# Side-chain substitutions in a minibinder for a copper monooxygenase domain protein

The target is a copper type II ascorbate-dependent monooxygenase C-terminal domain-containing protein from Myxococcia.

Target sequence: MRSLSVLIPFTLLAACAQQGASEGIQPTHSHSFEPIMVERGEEVADVCQSWTLDNDEPLFVSKIRQTNGGAWHHSNWFFVPETTYPGPDGTWDCDDRGFHDVTAGLEGGAFFAQSTQTLQELQAFQQGAVLEIPPRHKIVGGVHLVNVSAGALETALRFDIETVHEDQVEVRLRPIAFTNTALDIEPQAESRYGMTCDLGPQFQSVLGEPPDYSIYYVLAHYHEWGNYFRLSFVDDSGAERTIFELENSIGEPLGITLDPPIPSLGAGRLRVECGYLNDTDRRLTYGLAGKEMCVFLAYSDADLKIGASSAENTAMGPNEDGVFMNETACGPLLAVRAD

Starting binder sequence: STEEDRNYYSFVQLGFADILSNSIDDPPKAFKRMIRFLDRLKKFFSKPVADLIDEILEKIKKQKNSPEVSSMTPEQVEAFFNPLRDQILDKIKS

The two are predicted to dock like this:
Amino acid sequence: MRSLSVLIPFTLLAACAQQGASEGIQPTHSHSFEPIMVERGEEVADVCQSWTLDNDEPLFVSKIRQTNGGAWHHSNWFFVPETTYPGPDGTWDCDDRGFHDVTAGLEGGAFFAQSTQTLQELQAFQQGAVLEIPPRHKIVGGVHLVNVSAGALETALRFDIETVHEDQVEVRLRPIAFTNTALDIEPQAESRYGMTCDLGPQFQSVLGEPPDYSIYYVLAHYHEWGNYFRLSFVDDSGAERTIFELENSIGEPLGITLDPPIPSLGAGRLRVECGYLNDTDRRLTYGLAGKEMCVFLAYSDADLKIGASSAENTAMGPNEDGVFMNETACGPLLAVRAD
Amino acid sequence: STEEDRNYYSFVQLGFADILSNSIDDPPKAFKRMIRFLDRLKKFFSKPVADLIDEILEKIKKQKNSPEVSSMTPEQVEAFFNPLRDQILDKIKS
């Protein structure tokens, strides 16, 4: 059975599947944010929350678990210097301090991304792999709540963080995040968008070497009309090798720990594909409220923070199954040497 | 340097796209967000690009303070911002 002595499960009943992996966290830090009251049918957006870590030393984070009391549609969280977006911790209007996911990811790094409508999620890496949070940092996130329950709800998000000592660190992970902003999804139709980015030039420019890295974690993100996601390596011949693939018609992707990590094996390109079934009478474009997204966040051992957005999209027309196919050109990459 | 400026090209594109797509129906909000974004973003660029961004910020602030900003259509908001985005992107590439 994997192994087990399989002879069969039943005969060797003492051989158990590993239990508790999805709950396997020994928190060293925890925080519950201020509760937010959300009325029945209310949507809360443009609200930010922050938590100052008061860490005089770096933190080496191996696992992060989010839990909440409901209505948390999705949220994205970053570690940033505690002087960024100045003001007291708590809950604040994102616009008042100028919070934006893009600037937060650049000034610091991605901490945790939440799938929509989940009550809990665990971001975990294999033993020895960590996110390093530098000294004197805070956690900041933009939140999106939607209360579809029968009455008012008071809800709060909680993080539990497991850290390890520096001498247990084998690899420091860095984010790779692509966003396809060129979505123009036909009403009453199924569509698919692929975007392939060549990382070779940026690896050469910044590190002086070709791409040679492994992916340790992947989170896919799209909204309720999404029904397909795939992340793949693409080699020089154009051959694709799947890293992570979802077929989910309700758009509730989950992050996944890749253990063992999946190596690039000399492939210099990454391809993200997103699919949608738009059952509305309007076009769906890129954005938050009532719109769509095609995003992944991955963590890799590459010594770069990498981001990409899209350039021009080319509609390729319907395939044999009537799915409208699209190929989106990659824009110039964001690539910054990791410290 | 000009080469390092290119590393932030997608950052400009994504920020403009995200801010417009999420706030184009509330023009005063879109203008406020764009000002905050660009003011923070300029720190990562060389002086020639940062100076252009400052020049563009002044244009955005002037339009934000005009009485007609709250009545702009989404098409008018795009027509205002897209050329400004393109000026920054062109400067990064030059």

Every structure and every effect on binding described here is computed, not measured.

## The face of helix 1 and its neighbors

The first mutant puts asparagine in place of Leu14, on helix 1 of the binder, and is predicted to bind worse than the starting design. Leucine rests against target Val102 and Thr179, whereas asparagine leaves them and hydrogen-bonds to target Ser309. The side chains are similar in size, so the likely explanation is that the polar contact does not repay the loss of nonpolar packing. The starting design remains the current lead.

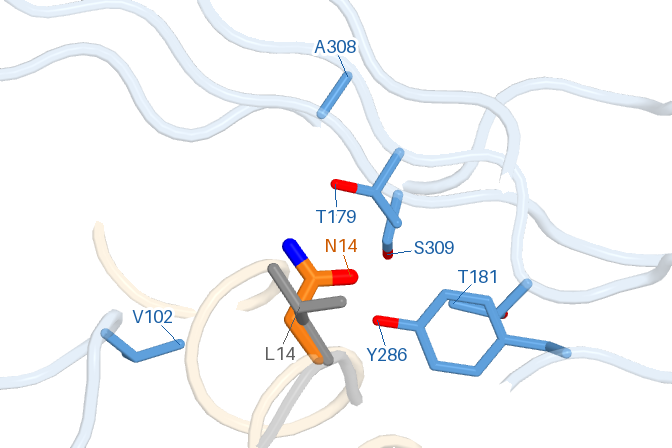
Asparagine in place of Leu14, with the old side chain gray, the new one orange, and target residues including Val102, Thr179 and Ser309 blue. Each close-up shows one of several predicted models, with close polar atoms joined by dashes; the description keeps to bonds found in a majority of the models.

Leucine in place of both Phe11 and Phe44 comes out far behind in the prediction. In the current lead, Phe11 on helix 1 lies against target Val102, Leu106 and Leu334, while Phe44 on helix 2 covers target Leu106 and Glu107. The mutant cannot be placed reliably on the target, so its contacts are unknown, and the loss cannot be assigned to either mutation alone.

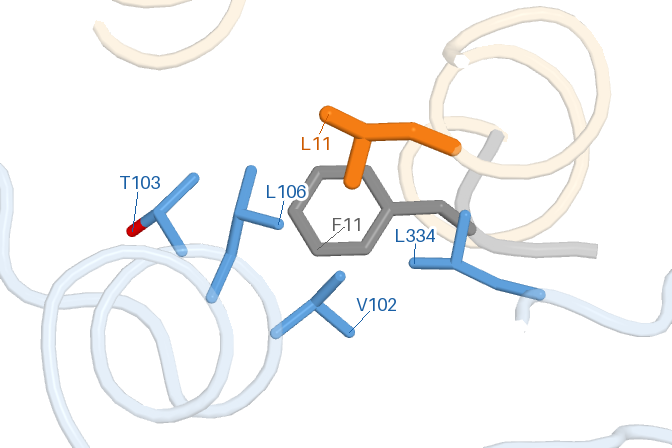
Leucine in place of Phe11, with target Val102, Thr103, Leu106 and Leu334.

Asparagine in place of Gln13, together with glutamate in place of Asn22, is predicted to be neutral. Gln13 only skims the target, while Asn13 hydrogen-bonds to target Ser309 and the backbone of Ser310. Glu22 stays against target Leu288 but loses the hydrogen bond that Asn22 makes to its backbone. Other contacts also disappear, including the salt bridge from binder Lys32 to target Asp96. Gains and losses may simply cancel, and neither mutation is kept.

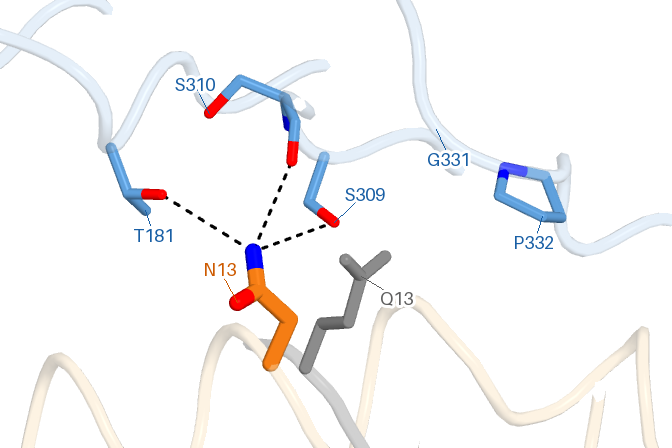
Asparagine in place of Gln13, with target Ser309, Ser310, Gly331 and Pro332.

## Around target His100 and Asp95

With glutamate in place of Ile19 and methionine in place of Arg36, predicted binding is about the same. Glu19 keeps isoleucine's contact with target His100 and adds a hydrogen bond, but binder Asp18 loses its hold on that histidine. On helix 2, Met36 lies against target Asp95 and Gly98 without arginine's hydrogen bond to the Asp95 backbone. This looks like an even exchange, and the current lead is unchanged.

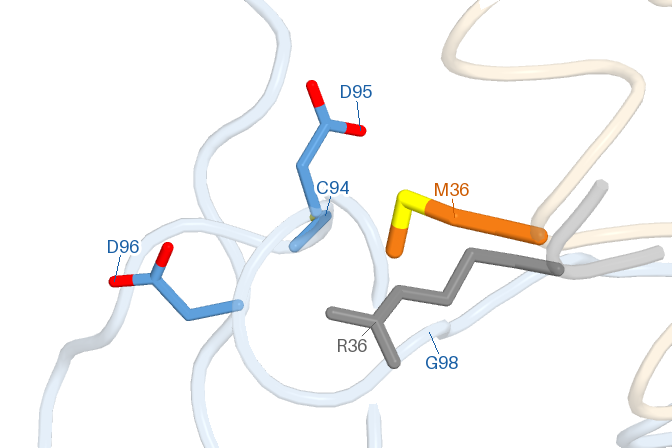
Methionine in place of Arg36, with target Asp95, Asp96 and Gly98.

Threonine in place of Asn22 and asparagine in place of Arg33 are together expected to hurt. In the current lead, Asn22 hydrogen-bonds to the backbone of target Leu288, and Arg33 on helix 2 forms salt bridges with target Asp46 and Asp95. A short, neutral amide cannot supply that charge pairing, which may contribute to the loss, but the modelled complex is too uncertain to show what either new residue does.

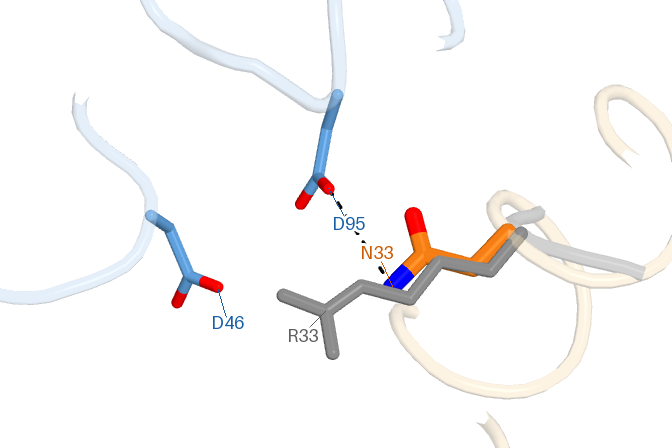
Asparagine in place of Arg33, with target Asp46 and Asp95.

The mutant with serine in place of Leu14 and glutamine in place of Ser21 is predicted to bind far worse. Ser21 normally sits against target Tyr286, with its backbone hydrogen-bonded to target Lys291. No dependable arrangement emerges for the mutant. Serine at position 14 would offer little to target Val102 and Thr179, and the larger glutamine might crowd the Tyr286 loop, though both explanations are inferences.

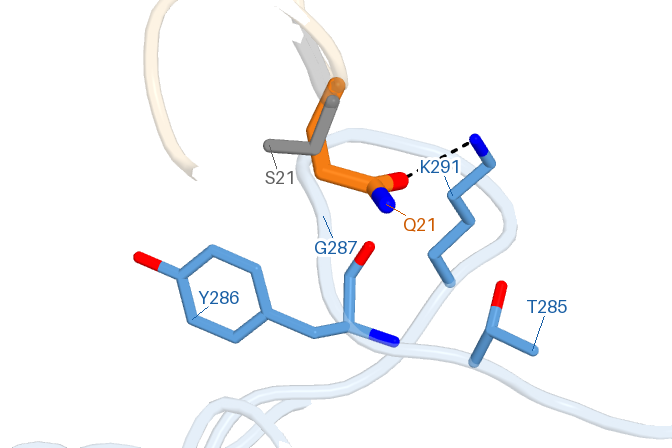
Glutamine in place of Ser21, with target Tyr286, Gly287 and Lys291.

Phenylalanine in place of Ile19 is computed to be unfavorable. Both side chains contact target His100, so the contacts do not explain the difference. Since glutamate is tolerated here in a double mutant, the difficulty may lie in the bulk or shape of the ring.

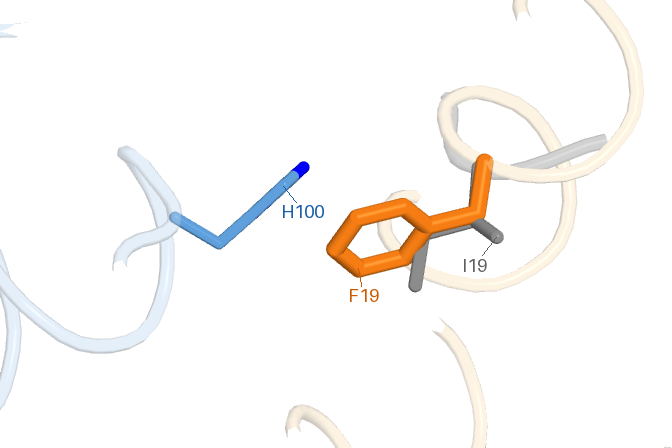
Phenylalanine in place of Ile19, with target His100.

Glutamine in place of Arg36 is computed to be favorable. Like arginine, it hydrogen-bonds to the backbone of target Asp95 and rests on Gly98, while binder Lys32 loses its salt bridge to target Asp96. Nothing in these contacts accounts directly for the gain. A backbone partner needs no charged side chain, however, and the shorter amide may do the same job while giving up less freedom of motion. Methionine, in the earlier neutral pair, lacks this bond. Gln36 is carried forward in the current lead.

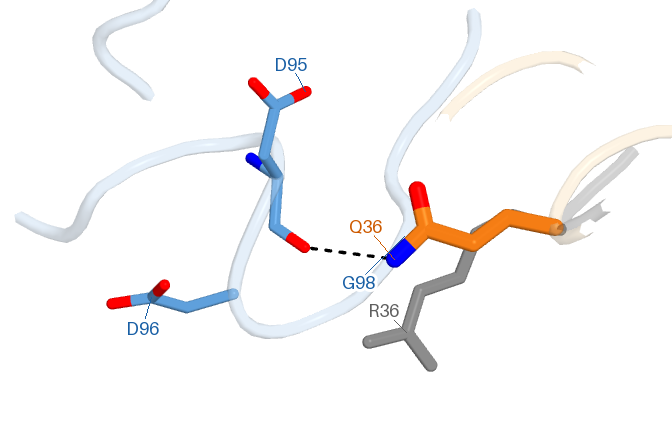
Glutamine in place of Arg36, with target Asp95, Asp96 and Gly98.

On this background, tyrosine in place of Lys32 with asparagine in place of Arg33 is predicted to be deleterious. Tyr32 retains lysine's contact with target Asp95 and hydrogen-bonds to its backbone, but binder Gln36 loses its own bond there. Asn33 hardly reaches Asp95, and the salt bridges to target Asp46 and Asp95 are gone. Contacts gained along helix 1 do not rescue the pair. Both mutants containing Asn33 fall behind, which suggests that this acidic patch favors a positive partner.

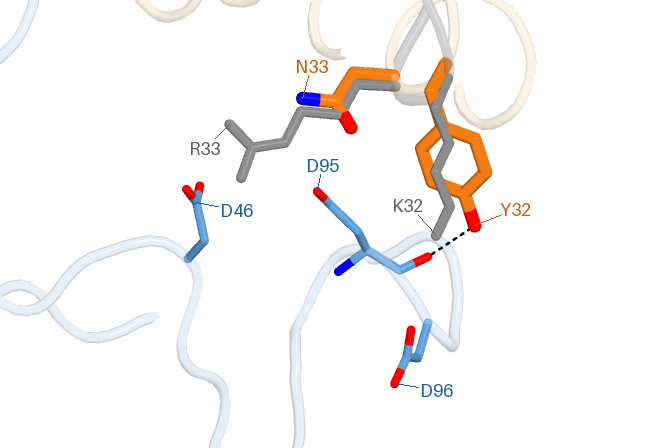
Tyrosine in place of Lys32 and asparagine in place of Arg33, with target Asp46, Asp95 and Asp96.

## Along the target helix from Val102 to Glu107

Valine in place of Leu14, combined with isoleucine in place of Asp18, comes out behind the current lead in the prediction. Ile18 contacts target His100 as aspartate does. Val14, shorter than leucine, loses target Thr179 and only brushes Val102. Nonpolar character alone may therefore be insufficient at position 14, although the other mutation could share the cost.

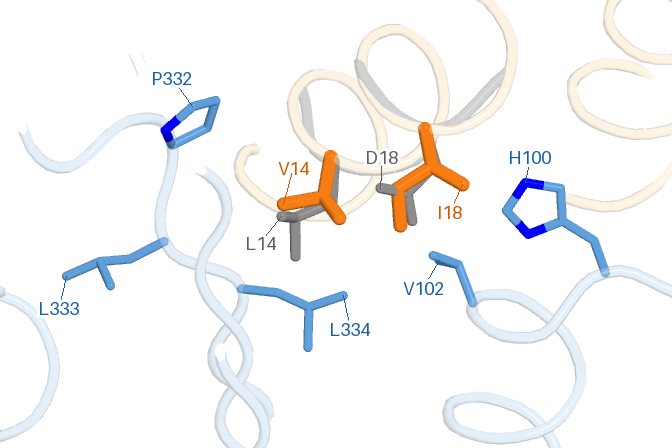
Valine in place of Leu14 and isoleucine in place of Asp18, with the old binder overlaid on the new pose near target His100, Val102 and Leu334.

Lysine in place of both Arg33 and Arg40 is expected to hurt binding. Lys33 preserves the salt bridges to target Asp46 and Asp95. Farther along helix 2, Arg40 lies against target Tyr85 and Thr103 and pairs with Glu107, whereas Lys40 contacts Gly98 and Thr103 and loses Tyr85 and Glu107. Position 40 is the likelier source of the loss: conserving a charge does not necessarily conserve the contacts of a broad, flat guanidinium group.

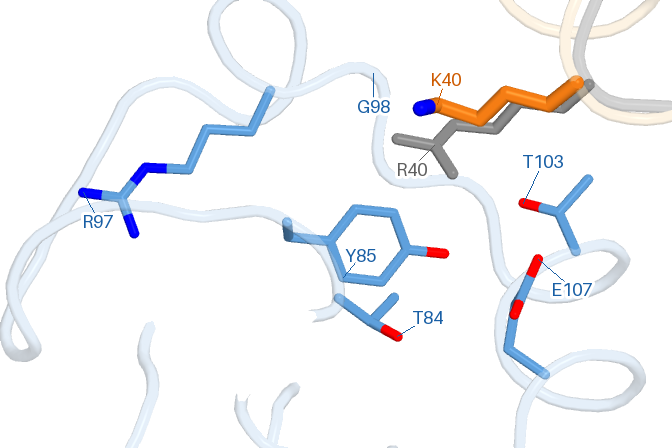
Lysine in place of Arg40, with target Tyr85, Gly98, Thr103 and Glu107.

A mutant carrying serine in place of Leu14 and histidine in place of Gln36 is predicted to bind worse. His36 keeps the hydrogen bond to the target Asp95 backbone and the contact with Gly98, and binder Lys32 regains its salt bridge to target Asp96. Ser14 makes only glancing contact with target Val102 and Ser309. Lost leucine packing is a plausible cause, consistent with the other replacements at position 14.

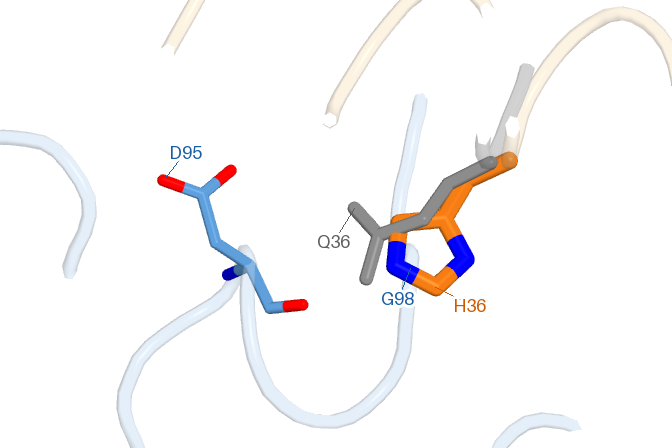
Histidine in place of Gln36, with target Asp95 and Gly98.

Histidine in place of Arg40, together with methionine in place of Lys93, is predicted to bind better. His40 keeps the contacts with target Tyr85 and Thr103, and exchanges the salt bridge to Glu107 for a hydrogen bond and close packing. Its flat, polar ring may suit this site as arginine does. Binder Asn7 also gains a hydrogen bond to the backbone of target Ala335. Position 93, on helix 4, has no consistent target contact before or after, but an effect there cannot be excluded. Both mutations enter the current lead.

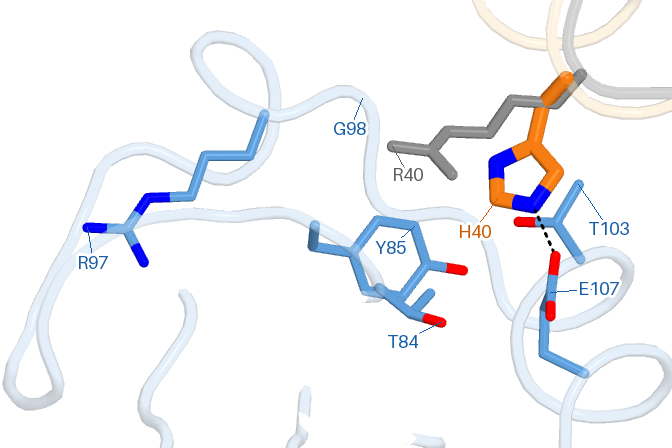
Histidine in place of Arg40, with target Tyr85, Thr103 and Glu107.

With lysine in place of Asn7 and alanine in place of Phe11, the binder comes out ahead in the prediction. Lys7 gives up the hydrogen bond to target Ala335 and only grazes the stretch from Leu333 to Ala335. Ala11 retains faint contact with target Val102 and Leu106, where phenylalanine fits closely against these and Leu334. Binder Ser10 also loses its hydrogen bond to the backbone of target Pro332.

These losses do not explain the improvement, and neither mutation is tested alone. Both are carried forward. The ring at position 11 is dispensable in this setting, which casts some suspicion on position 44 in the earlier double leucine mutant.

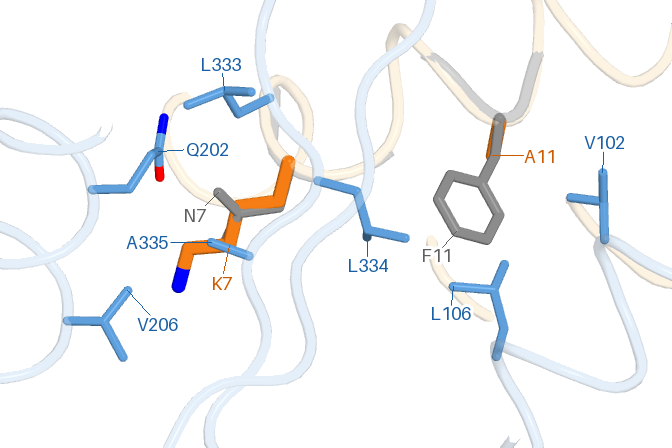
Lysine in place of Asn7 and alanine in place of Phe11, with target Val102, Leu106, Leu334 and Ala335.

## The target Tyr286 loop and binder positions 40 and 41

Threonine in place of Asp18 with arginine in place of Leu41 is computed to be strongly unfavorable. In the current lead, Asp18 lies against target His100 and Tyr286 and hydrogen-bonds to the tyrosine, while Leu41 on helix 2 has only marginal contact with target Leu106. The mutant has no well-defined position on the target, so the new contacts cannot be read.

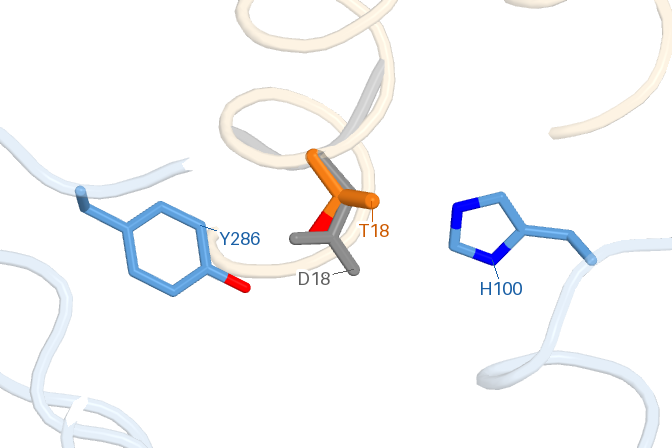
Threonine in place of Asp18, with the mutant overlaid on the current lead's pose beside target His100 and Tyr286.

Aspartate in place of Asn22, again with arginine in place of Leu41, is predicted to bind far worse. Asn22 contacts target Leu288 in the current lead, but this mutant also yields no trustworthy complex. Arg41 is the shared suspect in these two large losses. A long, charged side chain might disturb the binder's own packing or fit poorly near target Leu106, although no mutant isolates it.

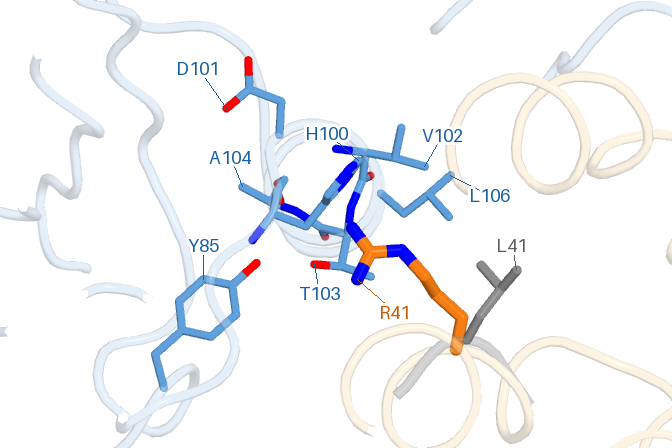
Arginine in place of Leu41, with the mutant overlaid on the current lead's pose near target Val102, Thr103 and Leu106.

Glutamine in place of Lys7 and arginine in place of His40 are together predicted to be neutral. Gln7, like lysine, makes only light contact around target Leu334 and Ala335. Arg40 keeps target Tyr85 and Thr103 and restores the salt bridge to Glu107, and binder Leu41 gains contact with Thr103. Either arginine or histidine appears workable here, a further reason not to credit His40 alone for the earlier gain. The current lead is retained.

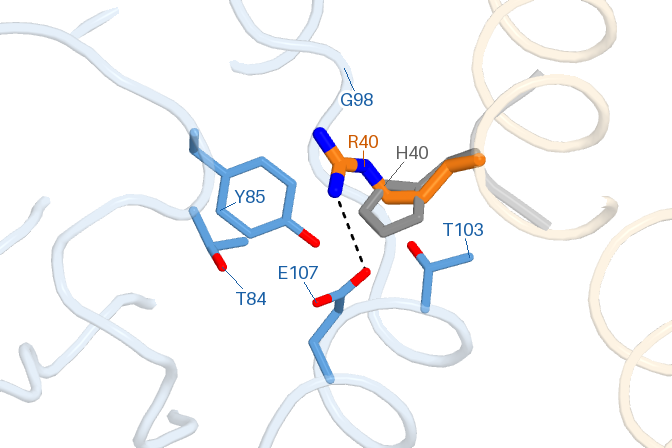
Arginine in place of His40, with target Tyr85, Thr103 and Glu107.

## The interface as a whole

The best design of the series carries Lys7, Ala11, Gln36, His40 and Met93. It is predicted to bind far better than the starting design, and its interface is modelled with confidence. In this model, binder Met93 does reach target Pro332.

Final binder sequence: STEEDRKYYSAVQLGFADILSNSIDDPPKAFKRMIQFLDHLKKFFSKPVADLIDEILEKIKKQKNSPEVSSMTPEQVEAFFNPLRDQILDKIMS

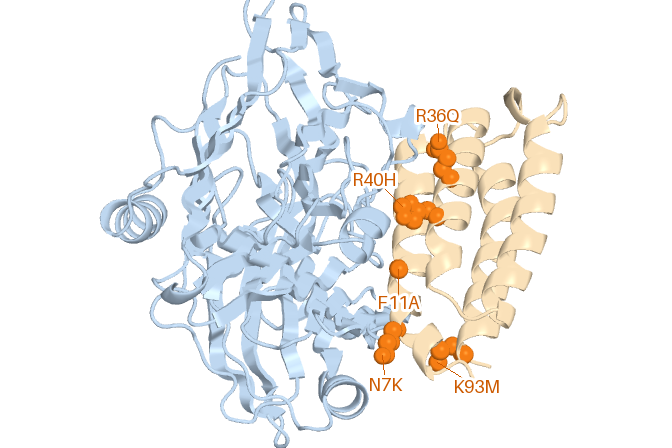
The final complex, with the target pale blue, the binder pale orange, and the side chains that differ from the start as orange spheres.

On binder helix 1, the predictions most consistently favor leucine at position 14, a nonpolar side chain long enough to meet target Val102 and Thr179. Binder Tyr8 covers target Leu106, Leu334 and Val336, and Tyr9 rests on target Pro332. Binder Asp18 and Ile19 meet target His100, with Asp18 also hydrogen-bonding to target Tyr286. Position 11 can be small, at least alongside lysine or glutamine at position 7.

On binder helix 2, they favor positive charge facing target Asp46 and Asp95, supplied by Lys29 and Arg33, and a neutral glutamine at position 36 to bond with the Asp95 backbone. Position 40 suits a flat, hydrogen-bonding group, from histidine or arginine, that reaches target Tyr85 and Glu107. Binder Phe37 and Phe44 provide aromatic cover along the target helix, while Lys43 pairs with target Glu107.

The predictions argue directly against asparagine at binder position 14 and phenylalanine at 19. On the less certain evidence of paired mutations, they also discourage serine or valine at 14, asparagine at 33, lysine at 40, leucine at 44 and, especially, arginine at 41.